Student: How does a nanobody grip a mostly helical site where greasy side chains lie among lysines and serines? It has to cover hydrocarbon without stranding polar groups away from water. The target is YALI0B11308p from Yarrowia.

Target sequence: MAQTLTSIKDFLATCSRDDVESVTVKYSANDTKFKIRCPRMLYTLTVDDRTKADKIVQSLPSSIKIIKIGK

Starting nanobody: QVQLQESGGGLVQAGGSLRLSCAASGRTPNLIDEGWFRQAPGKEREFVAAVEVILETKYNADSVKGRFTISRDNAKNTVSLQMNSLKPEDTAVYYCAAEVFSSGVSSFEYYWGQGTQVTVSS

Backbone model:
């Protein structure tokens, strides 16, 4: 199952769930995708500005396994 | 620690305009949302407008759409509310509010200013 997120509050709230396995940050030429992996769900936030993406990375909960790809 | 200071309130005639500003100071590492609520005497505090700080999405209550415009200066951590076509029913104390996410404890915190009076005379 997959779900698209469109707000930072929803993204950070989802990152704070107890069942989060990892967050993947995939840097691409035109966007950066943040994927929250849960056992049965994948949540995706897409950001088109690298500066905004960097701010989101700084806001991630410190306890989460973070995987960075393409940087 | 986040402190919010409103300014720009006052007395204005109906149909007039006013611009509120709110400066955030202190520890503001992860401001998520910043905006405005208002409370008239004897009424519940109600949402007016907000901006999501990182994505810059703006939200307005239906009662003020087309009349109020929220904007944010990210460099100064300042949010402003331009209020046009003011009506007597806009009379209230206007509060700046901020939501902060603390990544170390994975929690949201809410902060309020002390309020600024806006009075719209007929």

Tutor: Every structure and binding effect here is computed, not measured. Numbering runs sequentially along each chain, without an antibody scheme. Initially, the binder's CDR1 and CDR2 loops gather around target Ile8, while CDR3 reaches from target Lys9 and Leu12 to Pro61 and Ser62. Each variant is made from the best design so far, the template.

Student: What happens with p.Ile54Leu, p.Glu99Trp and p.Ser103Trp?

Tutor: Predicted binding is reduced. In the template, CDR2's Ile54 rests against target Ile8, Lys52 and Ile56. In CDR3, Glu99 forms a salt bridge with target Lys9, and Ser103 pairs backbone to backbone with target Ser62. The bulky tryptophans may not fit, but the variant has no reliable pose to confirm that.

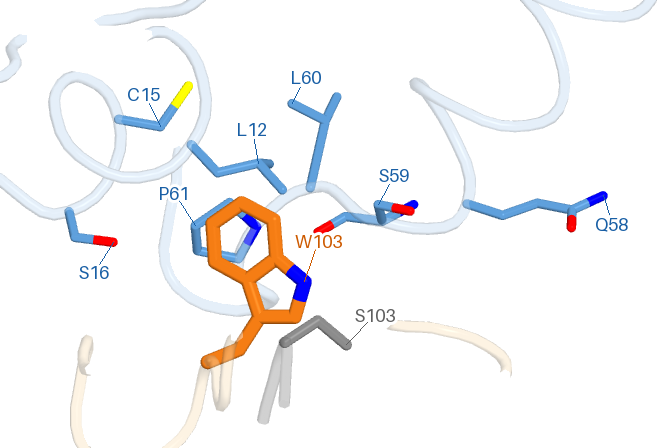
Mutation p.Ser103Trp is overlaid on the template's pose near target Gln58 to Pro61, with the old side chain gray, the new orange and target residues blue. Dashes in these pictures mark polar contacts in a single prediction; some don't hold up in repeat predictions, and the text doesn't count them.

Student: And p.Ile32Leu, p.Leu55Ser and p.Ser103Thr?

Tutor: This set is predicted to be harmful. CDR1's Ile32 normally covers target Ile8, Lys9 and Leu12, and CDR2's Leu55 also meets that isoleucine. A small, polar serine could leave the greasy patch exposed, although the new contacts are uncertain and the other mutations may contribute.

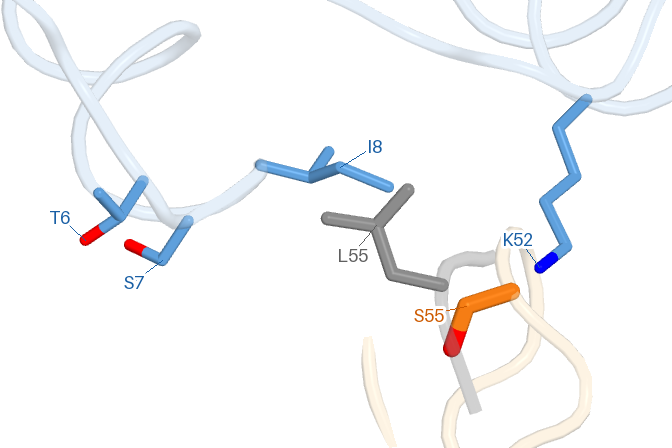
Mutation p.Leu55Ser is shown with target Thr6, Ser7, Ile8 and Lys52.

Student: What about p.Ser106Lys with p.Phe108Tyr?

Tutor: They bring a predicted loss. In CDR3, Phe108 lies on target Lys9, Leu12 and Ala13, while Ser106 grazes target Ser16 and Pro61. No dependable arrangement emerges for the variant, so I can only infer that an added charge or hydroxyl is costly against this largely nonpolar surface.

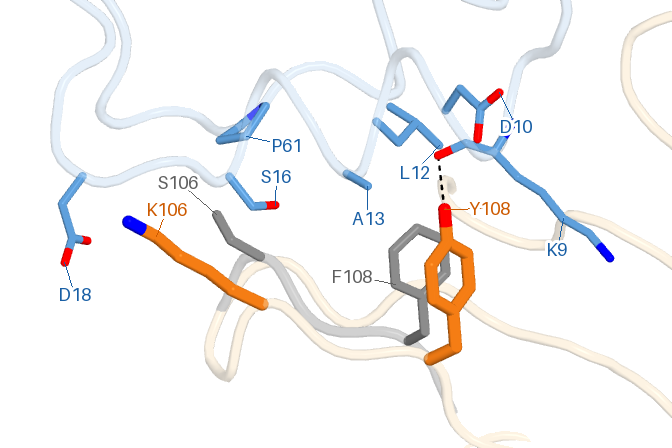
Mutations p.Phe108Tyr and p.Ser106Lys appear beside target Lys9, Leu12, Ala13, Ser16 and Pro61.

Student: How do p.Glu99Ile, p.Ser103Asn and p.Gly104Val fare?

Tutor: Predicted binding is greatly improved, and this becomes the template. Binder Ile99 gives up the salt bridge but still lies against target Lys9, whose long hydrocarbon stem can suit a nonpolar partner. Binder Asn103 keeps the backbone pairing with target Ser62, bonds further to that serine through its own backbone, and adds hydrogen bonds to the backbone of target Gln58 and Leu60. An amide is well suited to such exposed peptide groups.

Binder Val104, like the glycine before it, only brushes target Ser62, and binder Leu55 gains a backbone hydrogen bond to target Lys52. The asparagine is an attractive explanation, but the mutations arrive together and cannot be credited separately.

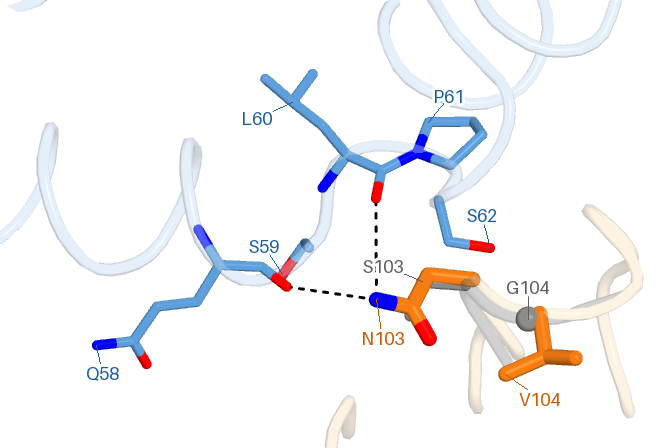
Mutations p.Ser103Asn and p.Gly104Val are drawn with target Gln58 to Ser62.

Student: What follows from p.Glu56Tyr and p.Asn103His?

Tutor: A large predicted loss. CDR2's Glu56 hardly reaches target Lys52, whereas binder Asn103 bonds to the backbone of target Gln58 and Leu60. A histidine ring may fail to reproduce the amide's geometry, though this variant cannot be placed with confidence.

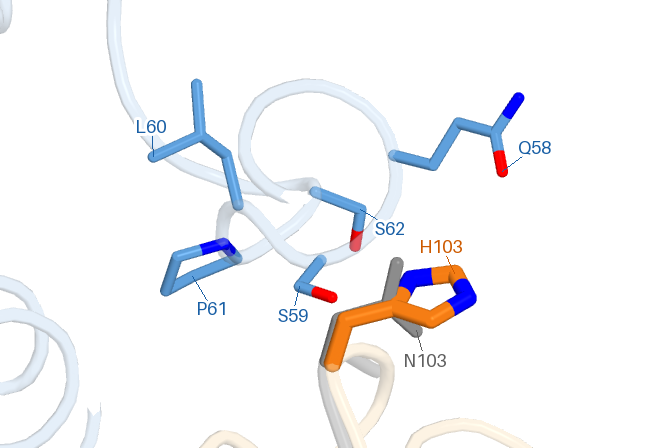
Mutation p.Asn103His appears with target Gln58 to Ser62.

Student: And p.Glu56Arg, p.Phe101Leu and p.Tyr110Phe?

Tutor: Predicted binding is sharply reduced. In the template's CDR3, Phe101 spans target Leu12 and Pro61, and Tyr110 hydrogen-bonds to target Lys9. Leucine offers less surface, phenylalanine lacks the hydroxyl, and arginine brings positive charge near target Lys52. With the pose unresolved, any of these could matter.

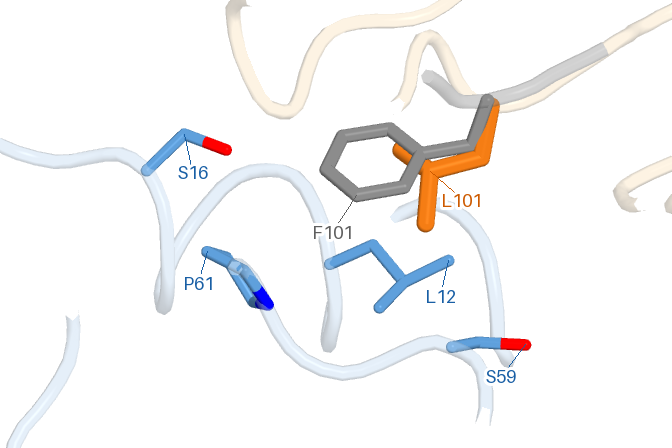
Mutation p.Phe101Leu is overlaid on the template's pose near target Leu12, Ser16, Ser59 and Pro61.

Student: What do p.Phe101Trp and p.Ser106Ala do?

Tutor: The pair is predicted to be helpful, and both are carried forward. Binder Trp101 still spans target Leu12 and Pro61, and adds a hydrogen bond to the backbone of target Ser59; unlike phenylalanine, it has a ring NH to donate. Binder Ala106 keeps the serine's contact with target Pro61 and also meets Ser16.

Elsewhere, binder Asn103 settles against target Ser59 but loses its extra bond to Ser62, and binder Tyr110 loses its hydrogen bond to target Lys9. The new contacts apparently outweigh those losses.

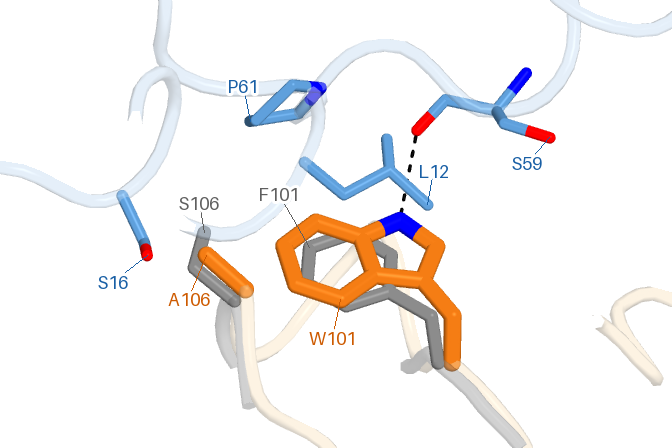
Mutations p.Phe101Trp and p.Ser106Ala are shown with target Leu12, Ser16, Ser59 and Pro61.

Student: How about p.Trp101Val with p.Tyr110Asp?

Tutor: That is predicted to be very harmful. The binder loses the ring covering target Leu12 and Pro61 and the ring lying along target Lys9. Valine is probably too short to substitute. Aspartate could in principle pair with the lysine, but no trustworthy pose supports that.

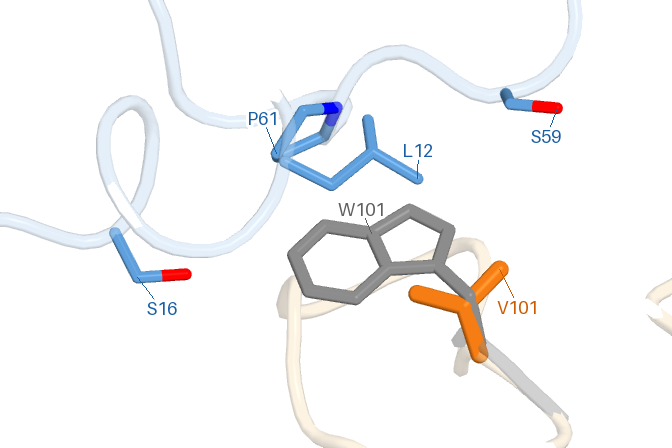
Mutation p.Trp101Val appears beside target Leu12, Ser16, Ser59 and Pro61.

Student: And p.Glu56Trp with p.Asn103His?

Tutor: Predicted binding is greatly reduced. Binder Trp56 only skims target Lys52, as glutamate does. Binder His103 retains contact with target Ser59 and the backbone pairing with Ser62, but the hydrogen bonds to target Gln58 and Leu60 vanish. This suggests that the amide matters, although a cost from the tryptophan cannot be excluded.

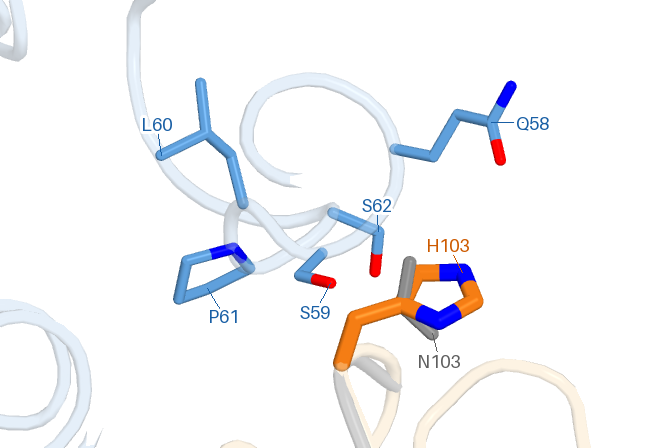
Mutation p.Asn103His is drawn alongside target Gln58 to Ser62.

Student: What comes of p.Glu52Pro and p.Phe108Met?

Tutor: The predicted loss is large. CDR2's Glu52 ordinarily leans on target Ile8, and proline might distort the backbone there. Methionine replaces the flat ring over target Lys9, Leu12 and Ala13 with a flexible chain. Both explanations are tentative, since the variant's placement is unclear.

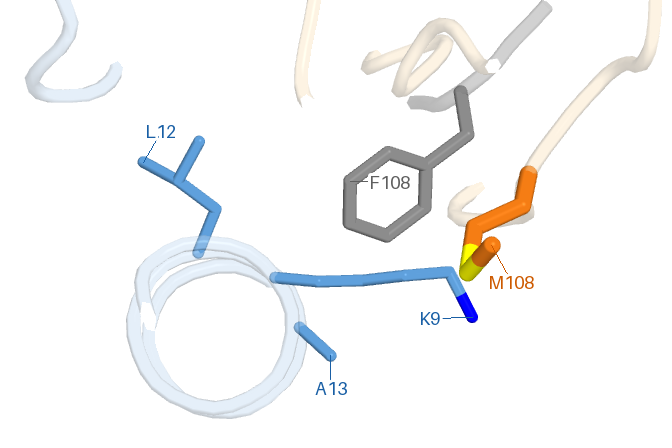
Mutation p.Phe108Met is overlaid on the template's pose near target Lys9, Leu12 and Ala13.

Student: What about p.Asp33Glu, p.Ile54Leu and p.Phe108Leu?

Tutor: Together they are predicted to be strongly harmful. Binder Leu108 holds only target Ala13, letting go of Lys9 and Leu12. Binder Leu54 keeps target Ile56 but leaves Ile8 for target Lys52 and Lys55, and binder Leu55 loses its backbone hydrogen bond. CDR1's residue 33 remains marginal to target Lys9, while binder Glu52 picks up target Ser7. Even conservative substitutions seem able to uncover the hydrophobic center of this site.

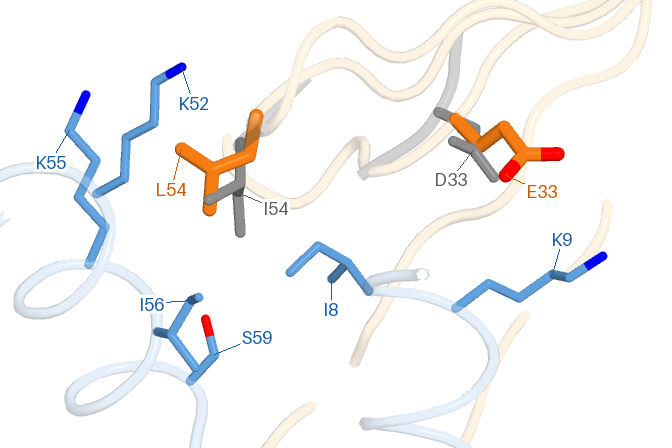
Mutations p.Ile54Leu and p.Asp33Glu appear with target Ile8, Lys9, Lys52, Lys55 and Ile56.

Student: How do p.Glu56Ser and p.Trp101Tyr fare?

Tutor: Predicted binding is reduced. Binder Tyr101 still covers target Leu12 and Pro61, but hydrogen-bonds to target Ser16 instead of the Ser59 backbone. The backbone of binder Ala106 also bonds to target Ser16, while binder Asn103 loses its packing against target Ser59, and binder Ser56 has no lasting contact. Engaging target Ser59 may be worth more than engaging Ser16.

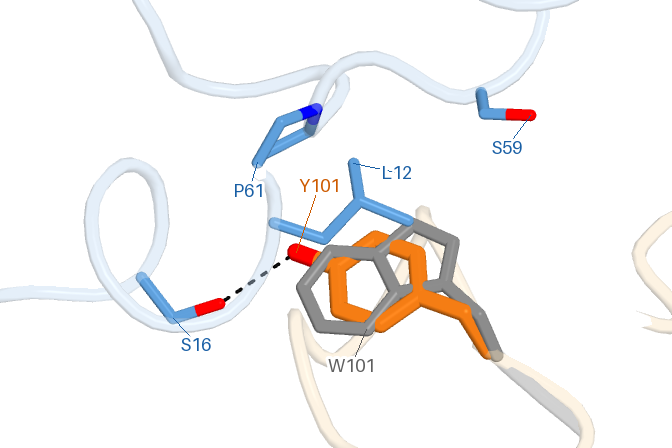
Mutation p.Trp101Tyr is shown with target Leu12, Ser16, Ser59 and Pro61.

Student: And p.Asp33Ser with p.Leu55Pro?

Tutor: They give a large predicted loss. Binder Asp33 is peripheral, but binder Leu55 nestles against target Ile8 and Val47 and bonds through its backbone to target Lys52. Proline has less reach, restricts the backbone and lacks an NH, so it could disturb both roles. There is no convincing pose to check.

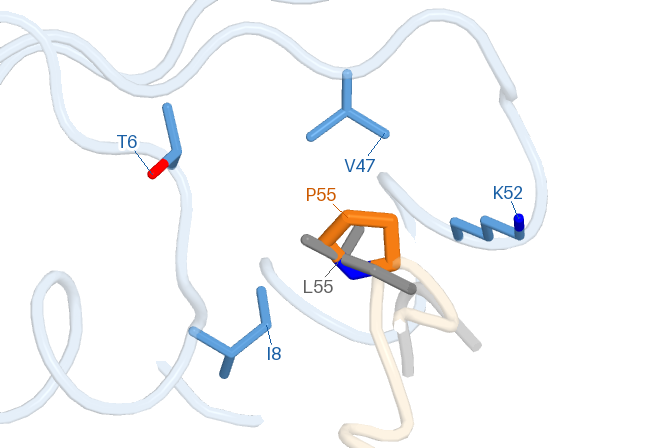
Mutation p.Leu55Pro is overlaid on the template's pose near target Thr6, Ile8, Val47 and Lys52.

Student: What happens with p.Asp33Pro and p.Tyr110Arg?

Tutor: Predicted binding is much reduced. Binder Tyr110 lies along target Lys9, with binder Asp33 at the edge of contact. Removing an acid and adding a base near that lysine could be unfavorable, and proline could reshape CDR1, but the variant's contacts remain unknown.

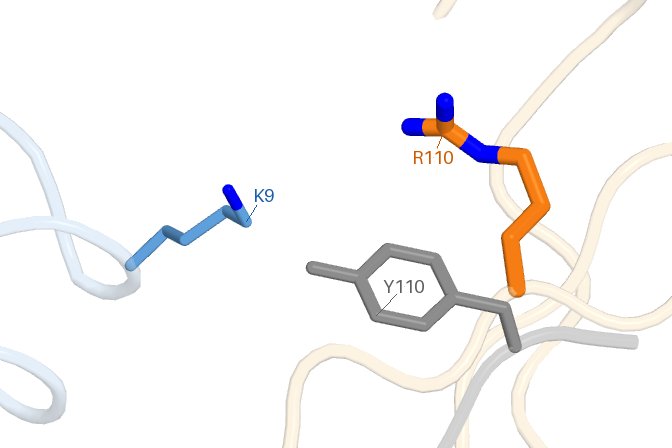
Mutation p.Tyr110Arg is overlaid on the template's pose beside target Lys9.

Student: What about p.Leu31Ile and p.Glu109Ser?

Tutor: There is a predicted gain, and both join the template. Neither position 31 in CDR1 nor 109 in CDR3 touches the target consistently, before or after, so the contacts do not explain this result.

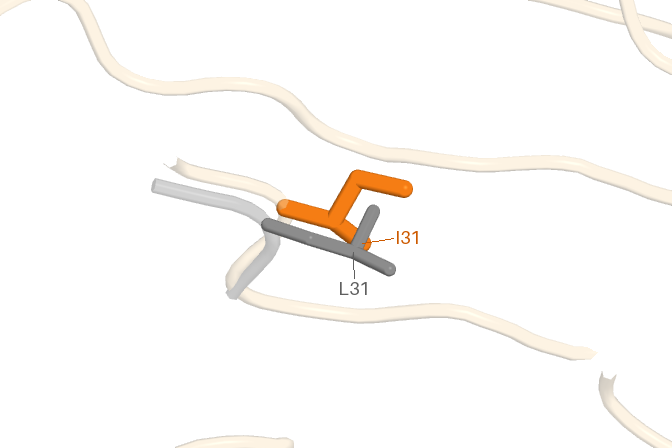
Mutation p.Leu31Ile is shown with no target residue close enough to draw.

Student: And p.Ile32Leu, p.Ile54Pro and p.Tyr110Phe?

Tutor: This combination is predicted to be very harmful. In the template, binder Ile32 covers target Lys9 and Leu12, binder Ile54 bridges target Ile8 and Ile56, and binder Tyr110 again hydrogen-bonds to target Lys9. Altered branching, a constrained CDR2 or the missing hydroxyl could each contribute; no firm pose distinguishes them.

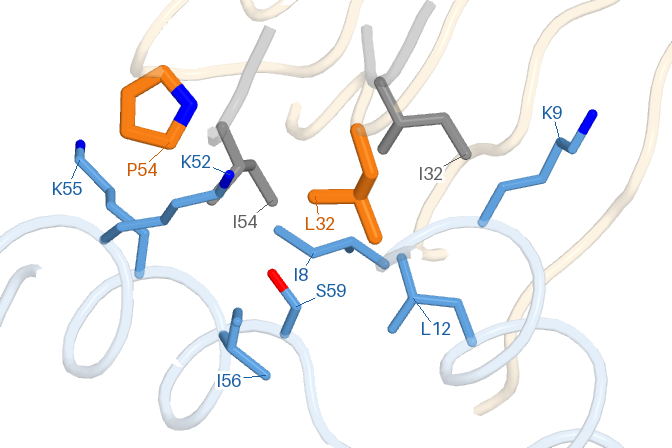
Mutations p.Ile54Pro and p.Ile32Leu appear with target Ile8, Lys9, Leu12 and Ile56.

Student: What do p.Glu52Asp and p.Ile54Leu do?

Tutor: Predicted binding is reduced. Binder Asp52 stays against target Ile8 and adds a hydrogen bond to its backbone, binder Leu55 reaches target Ser7, and binder Glu56 forms a salt bridge with target Lys52. However, binder Leu54 keeps target Ile8 while trading Ile56 for Lys55. Wherever this leucine can be placed, it misses one of the target isoleucines that binder Ile54 bridges, and new polar contacts may not repay that.

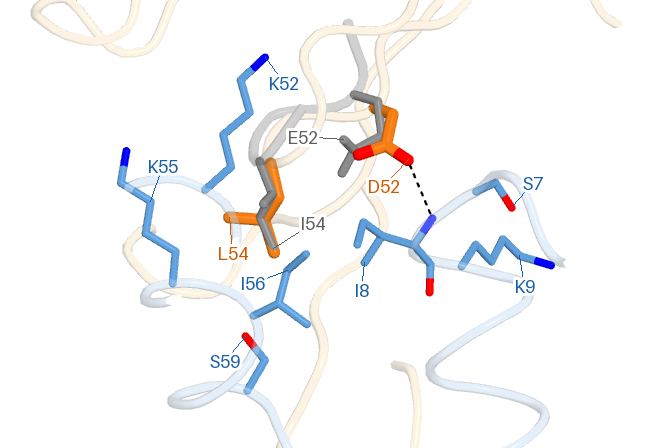
Mutations p.Ile54Leu and p.Glu52Asp are drawn with target Ser7, Ile8, Lys52, Lys55 and Ile56.

Student: How about p.Leu55Trp, p.Trp101Ala and p.Asn103Ala?

Tutor: A large predicted loss results. The alanines remove the ring over target Leu12 and Pro61 and the groups suited to bonding with the target backbone from Gln58 to Leu60. Tryptophan may also crowd target Ile8 and Val47, though the variant's position is too uncertain to tell.

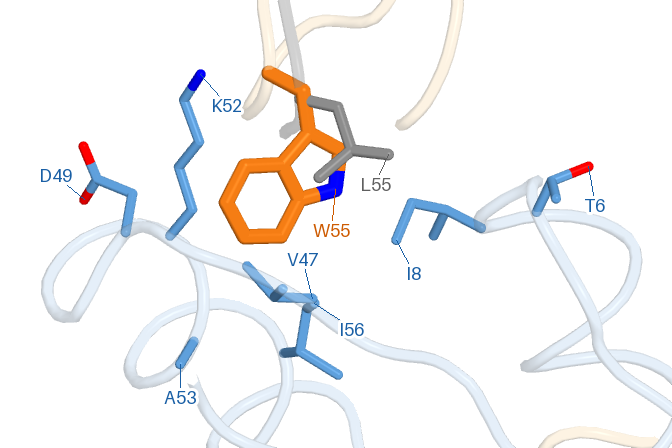
Mutation p.Leu55Trp is overlaid on the template's pose near target Ile8, Val47, Lys52 and Ile56.

Student: Which design comes out best overall?

Tutor: The one carrying p.Leu31Ile, p.Glu99Ile, p.Phe101Trp, p.Ser103Asn, p.Gly104Val, p.Ser106Ala and p.Glu109Ser. Its predicted binding is greatly improved over the start, and its interface is modelled with confidence.

Final sequence: QVQLQESGGGLVQAGGSLRLSCAASGRTPNIIDEGWFRQAPGKEREFVAAVEVILETKYNADSVKGRFTISRDNAKNTVSLQMNSLKPEDTAVYYCAAIVWSNVVASFSYYWGQGTQVTVSS

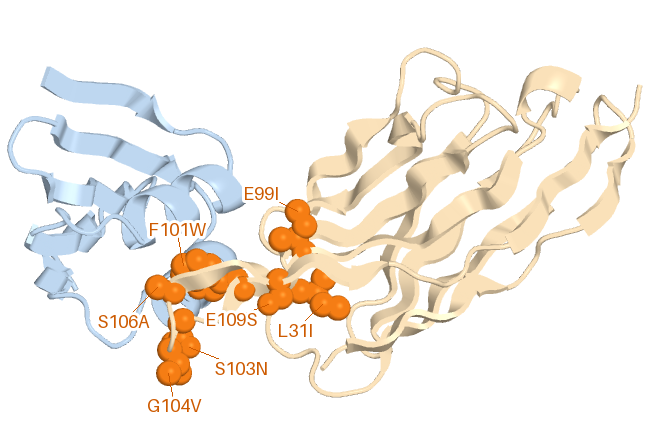
The whole final complex is shown with the target pale blue, the binder pale orange and side chains that differ from the start as orange spheres.

Student: So what does this target want from a binder?

Tutor: The predictions favor closely fitted hydrocarbon over the helical patch: binder Ile32 on target Lys9 and Leu12, binder Ile54 between target Ile8 and Ile56, and binder Leu55 against target Ile8 and Val47. Around target Lys9, they favor the binder's nonpolar Ile99 and aromatic Phe108 and Tyr110, with no salt bridge required.

Along target Gln58 to Ser62, they favor side chains that can hydrogen-bond to backbone, namely the indole of binder Trp101 and the amide of binder Asn103, with a small Ala106 beside target Pro61.

They disfavor prolines in the contacting parts of CDR1 and CDR2, smaller side chains at binder positions 101 and 108, leucine at 54, histidine at 103 and charge at 110. Because every variant combines mutations, each of these single-position preferences remains an inference.